# Mutations in a nanobody directed at a Selenomonas PF13711 domain protein

The starting design is a 124-residue nanobody (VHH) that sits against a helical stretch of a PF13711 domain protein from Selenomonas. The target sequence may be a single domain of that protein. All structures and binding effects are computed, not measured, and may be mistaken.

Target: MVKSLPTWGELFGYRLFFWSNENDEPVHIHVCKGVPTPNATKIWIPPTGNPIVAHNHSGIPTKDLNRLLKGIAANKESIVYSWYQHFGRL

Starting design: QVQLQESGGGLVQAGGSLKLSCTASGLTSDIIVLGWFRQIARKKREFVASIGTLLGSTNYLDSVKGRFIISRDDAKNTLYLQMNSLKPEDTAVYYCAAARPGFFELFEEGYDYWGQGTQVTVSS

Co-folded model of the target and the binder:
């Protein structure tokens, strides 16, 4: 069962969201344009340091991906809070 | 009610140091970022530094990196800003702020609660 949760927010026209089941994975967020798909780009949000691209299977252009990484870093604590509210763990 | 009160501002010569404090009361569990902003005349409040309450992650304005250090004493509900190697351009009113989950934690619009400010003046 994999279902997207309500969009966390939008940055630069992209949706940032979590899947409903992220069993045992470290904190991360997905990015897509339009309707979420299974290949939505995945970004790790480590406890320290900058966000890390896990994969970019949806093919977000490099320029946009770099802007998204900076925007995710600037909203890191809000994203981590939403993860915690949904999954009950960090 | 969330209340924030700054202290520690004053007059200091260029190259000097100053440590600001912000005592906080009434913080709720949904306060996720504590930050410092400054207001230089004619401008919006400019982000200076922030610290996350969940991970302790920090962010700094590029021009203060390596000179300013944000820290927090959870037992005292106090936020600090250690300001070293001060320059005349650091002259401003400094504000303590707290944010609930929202957008753009590096901008004043992302913060929900504000102190009244403390003046820092750096003379040449």

Numbering runs sequentially along each chain, without an antibody scheme. In the binder's CDR1, Ile32 lies against target Glu77, Ser78 and Tyr81, and Val33 against Glu77. In CDR2, Leu54 and Leu55 cover target Val80, Tyr81 and the loop residue Pro47, while Ser57 hydrogen-bonds to Glu77. CDR3 runs along target Ala74, Asn75, Ser78 and Tyr81, and its Phe103 reaches Trp8 and Gly9 on a strand of the target.

Each mutant is compared with its parent, the best design up to that point.

## 1. Leucine 106 to tyrosine

Changing leucine 106 to tyrosine in CDR3 makes the modelled interaction weaker. Leu106 rests against target Ala74, whereas the mutant cannot be placed reliably. A larger, polar-tipped ring may suit this small nonpolar contact poorly. Leu106 stays.

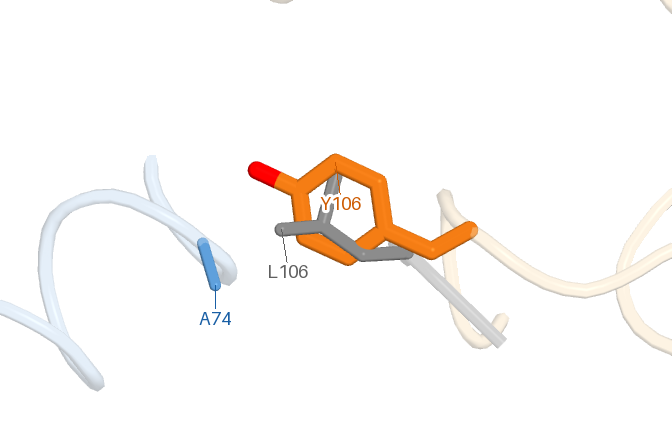
Leucine 106 to tyrosine beside target Ala74, with the old side chain in gray, the new one in orange and target residues in blue. Only one of the repeated predictions is pictured each time, with dashes for its possible hydrogen bonds; the text follows the consensus of the predictions, so the two can differ.

## 2. Glutamate 105 to asparagine

With glutamate 105 changed to asparagine, the modelled interaction is about as strong as before. In CDR3, Glu105 lies against target Asn75 and hydrogen-bonds to the backbone of Ser78; the shorter Asn105 only grazes Asn75. Meanwhile, binder Leu54 and Leu55 gain backbone hydrogen bonds to target Glu77, and Leu55 reaches Lys76. These gains may offset the loss, and the negative charge appears dispensable. The parent is retained.

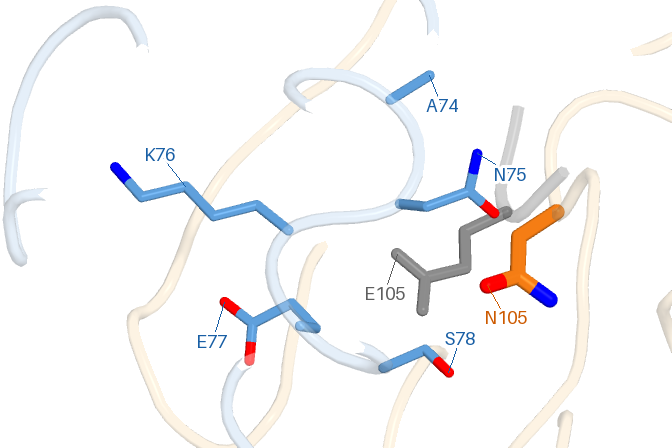
Glutamate 105 to asparagine, with target residues Ala74 through Ser78.

## 3. Asparagine 59 to leucine and phenylalanine 104 to leucine

Mutating both asparagine 59 and phenylalanine 104 to leucine weakens the modelled interaction. In the parent, Asn59 of CDR2 brushes target Ala73, and Phe104 of CDR3 bonds to target Asn75 through its backbone. The mutant has no dependable pose, and the effects of the two mutations cannot be separated. Neither is kept.

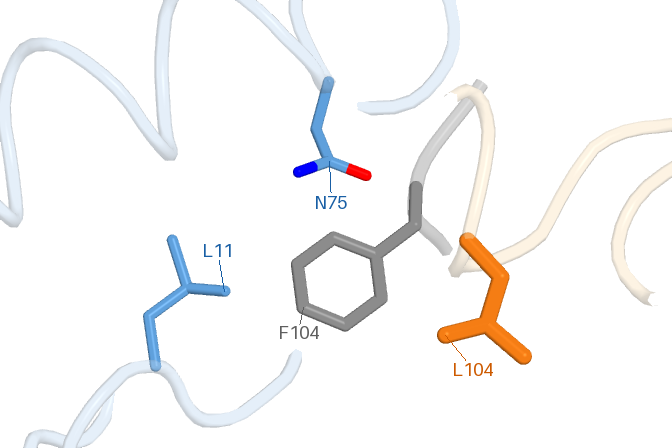
Phenylalanine 104 to leucine, with target Leu11 and Asn75.

## 4. Valine 33 to isoleucine

When valine 33 becomes isoleucine in CDR1, the modelled interaction gets much stronger. Val33 sits against target Glu77, while Ile33 touches Glu77 and Ser78 only lightly, and binder Ile32 loses its contacts with both. Binder Leu54 and Leu55 gain backbone hydrogen bonds to Glu77, and Leu55 meets target Lys76.

The extra carbon may help seat the neighbouring loops. However, the same CDR2 contacts appear in mutant 2 without a net benefit, so they do not fully explain the gain. This mutant becomes the parent.

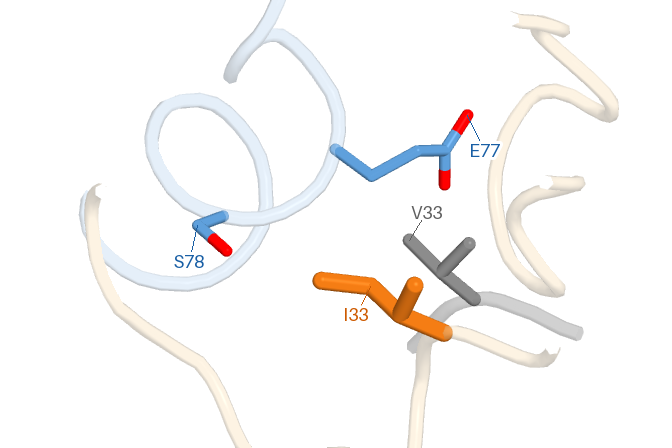
Valine 33 to isoleucine, with target Glu77 and Ser78.

## 5. Glycine 102 to serine and phenylalanine 103 to leucine

Glycine 102 to serine, combined with phenylalanine 103 to leucine, gives a stronger modelled interaction. Ser102 preserves the backbone hydrogen bond from CDR3 to target Ser78. Leu103 keeps the contacts of Phe103 with target Trp8 and Gly9 and adds Glu10, Leu11 and Asn75. Binder Ile33 also settles against target Glu77.

A branched aliphatic side chain may fit between strand and helix better than a flat ring, and serine may steady the loop. Neither mutation is tested alone, so the credit belongs to the pair. Both are carried forward.

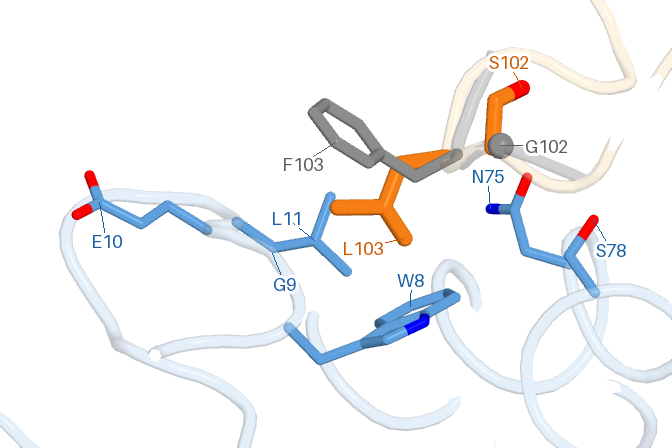
Glycine 102 to serine and phenylalanine 103 to leucine, with target Trp8 through Leu11, Asn75 and Ser78.

## 6. Glycine 52 to asparagine

Replacing glycine 52 with asparagine leaves the modelled interaction much weaker. Gly52, in CDR2, only skims target Glu77, and no reliable pose emerges for the mutant. The loop may have no room for a side chain here, or may need a backbone shape that glycine permits. Gly52 is retained.

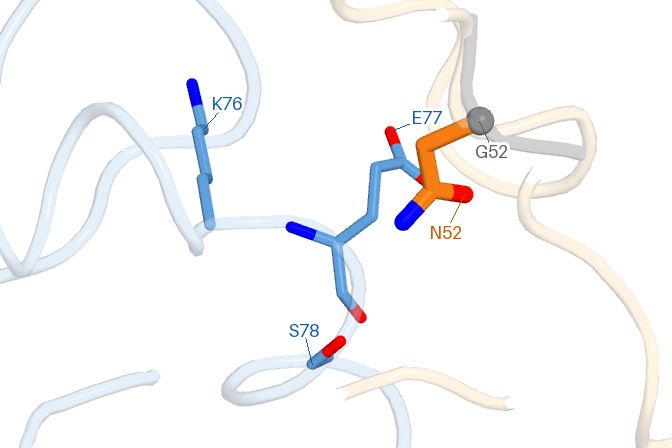
Glycine 52 to asparagine, overlaid on the parent's pose, with target Lys76, Glu77 and Ser78.

## 7. Serine 102 to phenylalanine

The modelled interaction weakens sharply when serine 102 is changed to phenylalanine. Phe102 still makes the backbone hydrogen bond to target Ser78, so the contacts do not account for the drop. A bulky ring may strain CDR3 where it runs close to the helix. The parent stands.

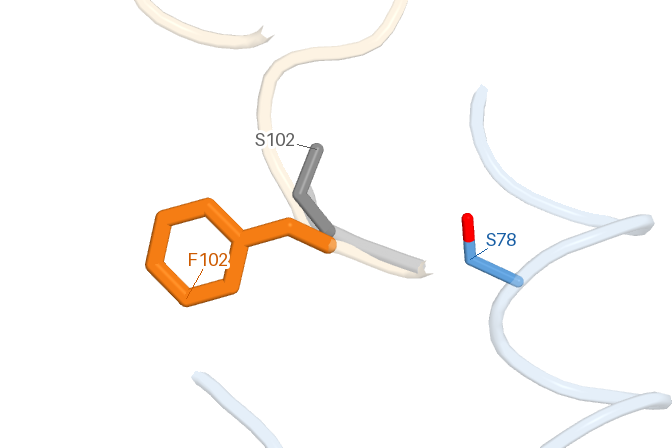
Serine 102 to phenylalanine, with target Ser78.

## 8. Glycine 52 to lysine

Mutating glycine 52 to lysine makes the modelled interaction far weaker. The glycine's light contact with target Glu77 gives way to an uncertain pose. Lysine could in principle pair with that glutamate, but its resemblance to the asparagine result suggests that space or backbone shape matters more than charge. The mutation is dropped.

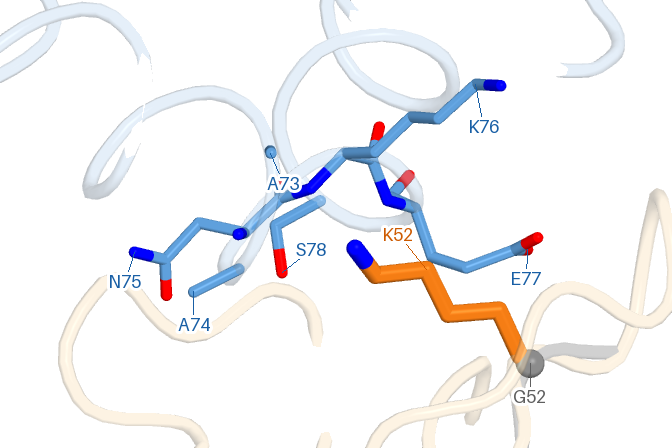
Glycine 52 to lysine, overlaid on the parent's pose, with target residues Ala73 through Ser78.

## 9. Glutamate 105 to isoleucine

Glutamate 105 to isoleucine yields a weaker modelled interaction. In this parent, Glu105 lies against target Asn75 and hydrogen-bonds to both Asn75 and Ser78. Ile105 merely brushes these residues and Ala74, and binder Phe104 loses its backbone bond to Asn75.

Asparagine is tolerated here in an earlier parent despite losing a hydrogen bond. The cost may therefore come from putting a nonpolar, β-branched residue in a polar setting and disturbing the adjacent backbone. Glu105 stays.

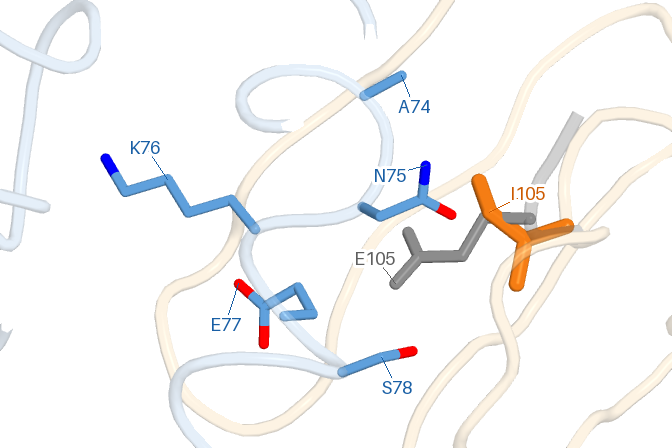
Glutamate 105 to isoleucine, with target residues Ala74 through Ser78.

## 10. Glycine 52 to asparagine and proline 101 to valine

With glycine 52 changed to asparagine and proline 101 to valine, the modelled interaction is much weaker. In the parent, Gly52 grazes target Glu77, and Pro101 of CDR3 rests on target Ser78 and Tyr81. The mutant's placement is unreliable. Asn52 alone has a similar effect, so little can be concluded about Val101. Both mutations are discarded.

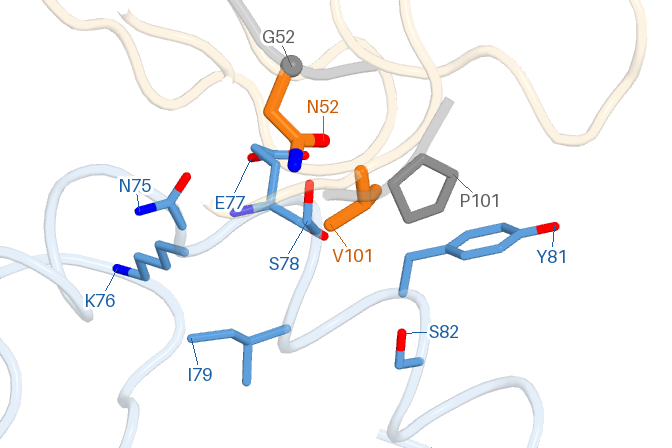
Glycine 52 to asparagine and proline 101 to valine, overlaid on the parent's pose, with target Asn75 through Ile79, Tyr81 and Ser82.

## 11. Isoleucine 32 to leucine and isoleucine 33 to threonine

Changing isoleucine 32 to leucine and isoleucine 33 to threonine greatly weakens the modelled interaction. Leu32 keeps the contact with target Tyr81 and adds Glu77 and Ser78, but Thr33 loses Glu77 and makes no lasting target contact. Binder Pro101 also parts from target Ser78, and binder Leu103 from target Gly9 and Glu10.

These losses suggest that CDR1 helps position CDR3. A smaller, polar residue at 33 is a plausible cause, given mutant 4, although Leu32 may contribute. The parent is unchanged.

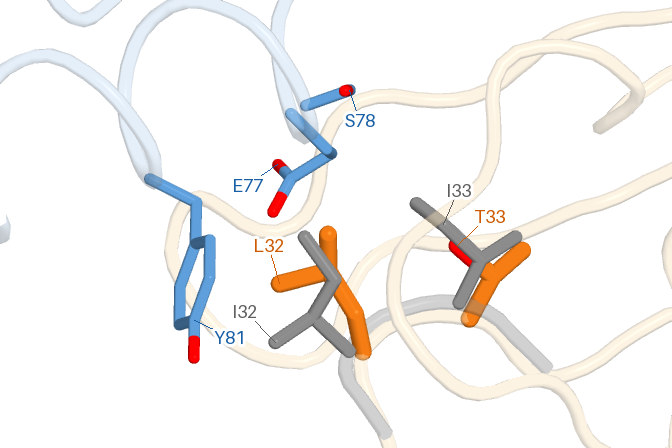
Isoleucine 32 to leucine and isoleucine 33 to threonine, with target Glu77, Ser78 and Tyr81.

## 12. Serine 102 to tyrosine

Serine 102 to tyrosine produces a much weaker modelled interaction. Tyr102 reaches target Trp8 but loses the backbone hydrogen bond to Ser78, and binder Leu103 loses contact with target Asn75. Phenylalanine is also costly while keeping that bond, so ring bulk is the likelier common cause. Ser102 remains.

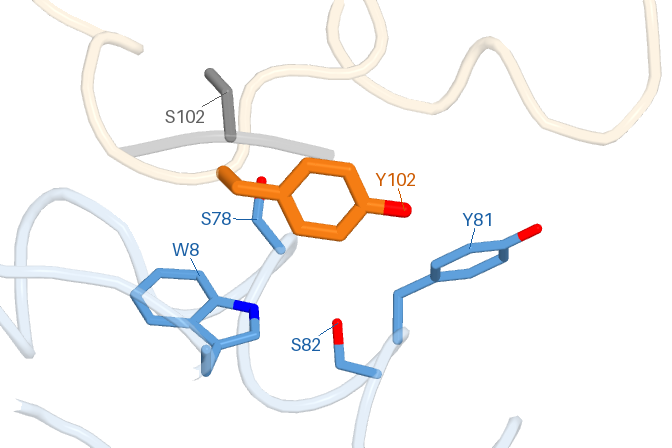
Serine 102 to tyrosine, with target Trp8, Ser78, Tyr81 and Ser82.

## 13. Glycine 56 to arginine

Substituting glycine 56 with arginine in CDR2 leaves the modelled interaction essentially unchanged. Both residues hydrogen-bond to target Glu77 through the backbone, and binder Ile32 gains a contact with target Ser78. No salt bridge appears, which suggests that the long side chain is accommodated without contributing. The parent is kept.

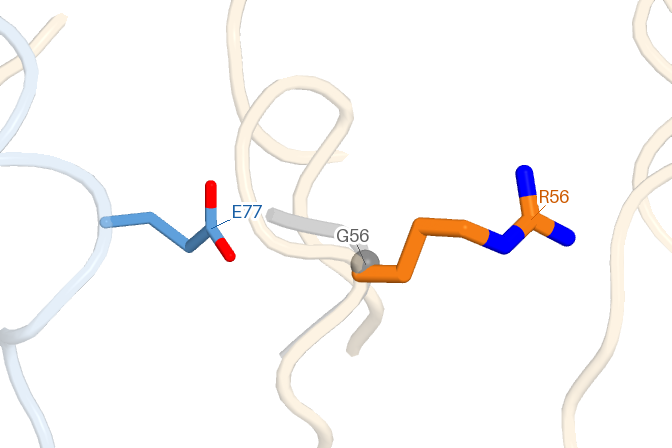
Glycine 56 to arginine, with target Glu77.

## 14. Leucine 55 to methionine

The modelled interaction holds level when leucine 55 becomes methionine. Either CDR2 residue lies against target Pro47, Lys76, Glu77 and Val80 and makes a backbone hydrogen bond to Glu77. This patch seems to accept nonpolar side chains of similar size, branched or not. Leu55 stays.

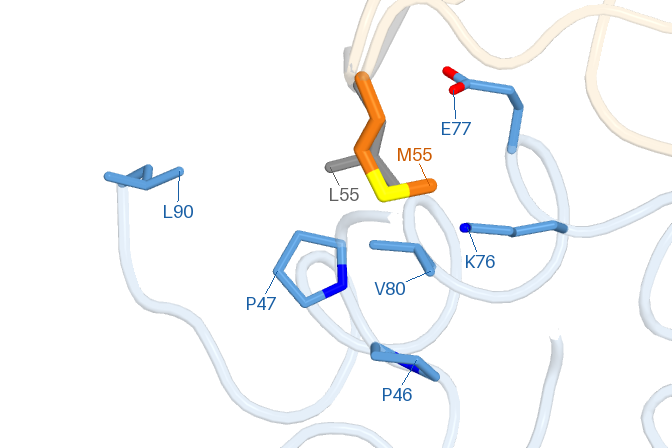
Leucine 55 to methionine, with target Pro46, Pro47, Lys76, Glu77, Val80 and Leu90.

## 15. Isoleucine 32 to serine

When isoleucine 32 is changed to serine, the modelled interaction gets weaker. Ser32 still contacts target Tyr81. Binder Ser29 gains a backbone hydrogen bond to Tyr81 and binder Leu54 reaches target Leu90, while binder Asn59 loses target Ala74. The new contacts evidently do not compensate, perhaps because serine covers the tyrosine ring less well than isoleucine does. The mutation is not adopted.

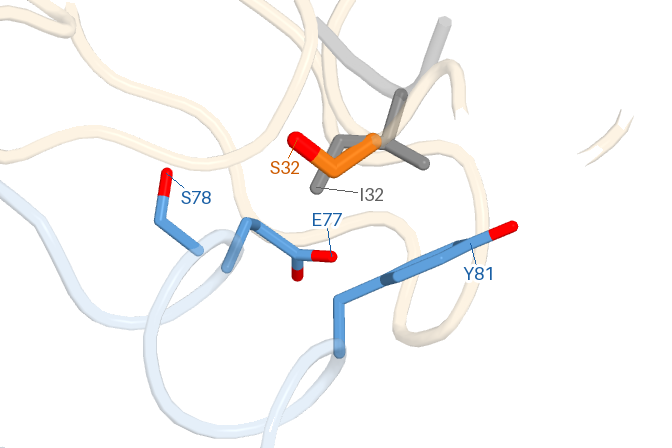
Isoleucine 32 to serine, with target Glu77, Ser78 and Tyr81.

## 16. Leucine 54 to isoleucine

Leucine 54 to isoleucine makes little difference to the modelled interaction. Ile54 retains the backbone hydrogen bond to target Glu77 and the contact with Tyr81, but loses Val80. Binder Asn59 also leaves target Ala74. These two contacts appear expendable while the backbone bond and the nonpolar cover on Tyr81 persist. Leu54 is retained.

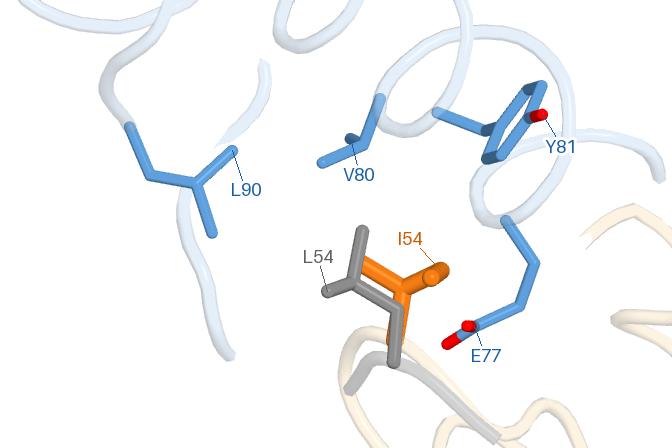
Leucine 54 to isoleucine, with target Glu77, Val80, Tyr81 and Leu90.

## 17. Threonine 53 to serine

Changing threonine 53 to serine in CDR2 makes the modelled interaction stronger. Both residues touch target Glu77 only lightly, so the contacts offer no explanation. Removing a methyl group might ease the loop into its shape around that glutamate. This mutant becomes the parent.

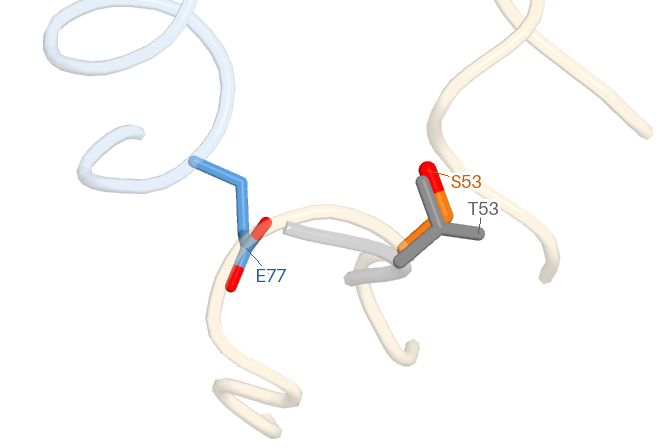
Threonine 53 to serine, with target Glu77.

## 18. Glutamate 108 to proline

With glutamate 108 mutated to proline, the modelled interaction stays about the same. Neither residue makes a persistent target contact, and this part of CDR3 seems to tolerate both the lost charge and a stiffer backbone. Glu108 stays.

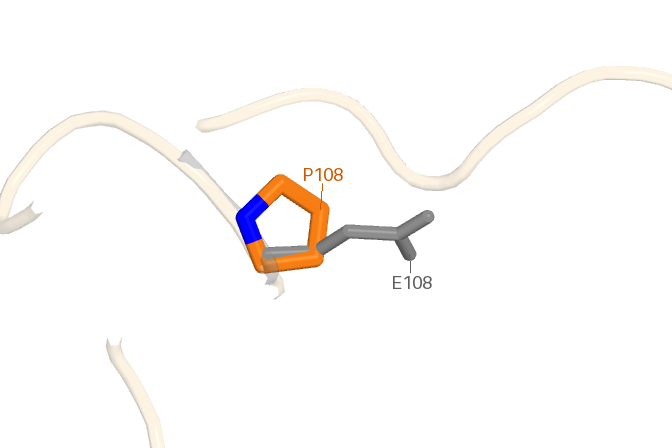
Glutamate 108 to proline, with no target residue near enough to be drawn.

## The resulting design

The best design is mutant 17, which carries valine 33 to isoleucine, threonine 53 to serine, glycine 102 to serine and phenylalanine 103 to leucine. Its modelled interaction is much stronger than that of the starting design, and its interface is predicted with confidence.

Final design: QVQLQESGGGLVQAGGSLKLSCTASGLTSDIIILGWFRQIARKKREFVASIGSLLGSTNYLDSVKGRFIISRDDAKNTLYLQMNSLKPEDTAVYYCAAARPSLFELFEEGYDYWGQGTQVTVSS

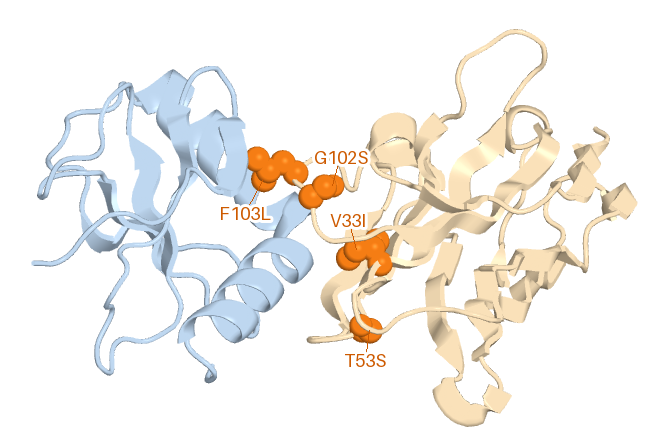
The whole final complex, with the target in pale blue, the binder in pale orange and the side chains that differ from the start as orange spheres.

## What the predictions favor against this target

The interface centres on the target helix from Ala74 to Tyr81. Target Glu77 is held by backbone hydrogen bonds from binder positions 54 to 57 and by the side chain of Ser57. The predictions favor glycine at 52 and serine over threonine at 53. Adding a positive charge nearby, at 52 or 56, brings no predicted benefit.

Medium-sized nonpolar side chains suit the surrounding surface: isoleucine at 32 and leucine or isoleucine at 54 against target Tyr81, isoleucine at 33 beside Glu77, and leucine or methionine at 55 against Pro47 and Val80. In CDR3, Pro101 rests on target Ser78 and Tyr81, and Leu106 on Ala74.

The CDR3 backbone bonds to target Ser78 from position 102 and to Asn75 from positions 103 to 105. Here the predictions favor a small residue at 102, with serine best when paired with Leu103 against the target's Trp8 to Leu11 strand, and a polar residue at 105.

The changes to avoid are asparagine or lysine at 52, aromatic rings at 102, isoleucine at 105, tyrosine at 106 and serine at 32. Leu32 with Thr33, and Leu59 with Leu104, are disfavored as pairs.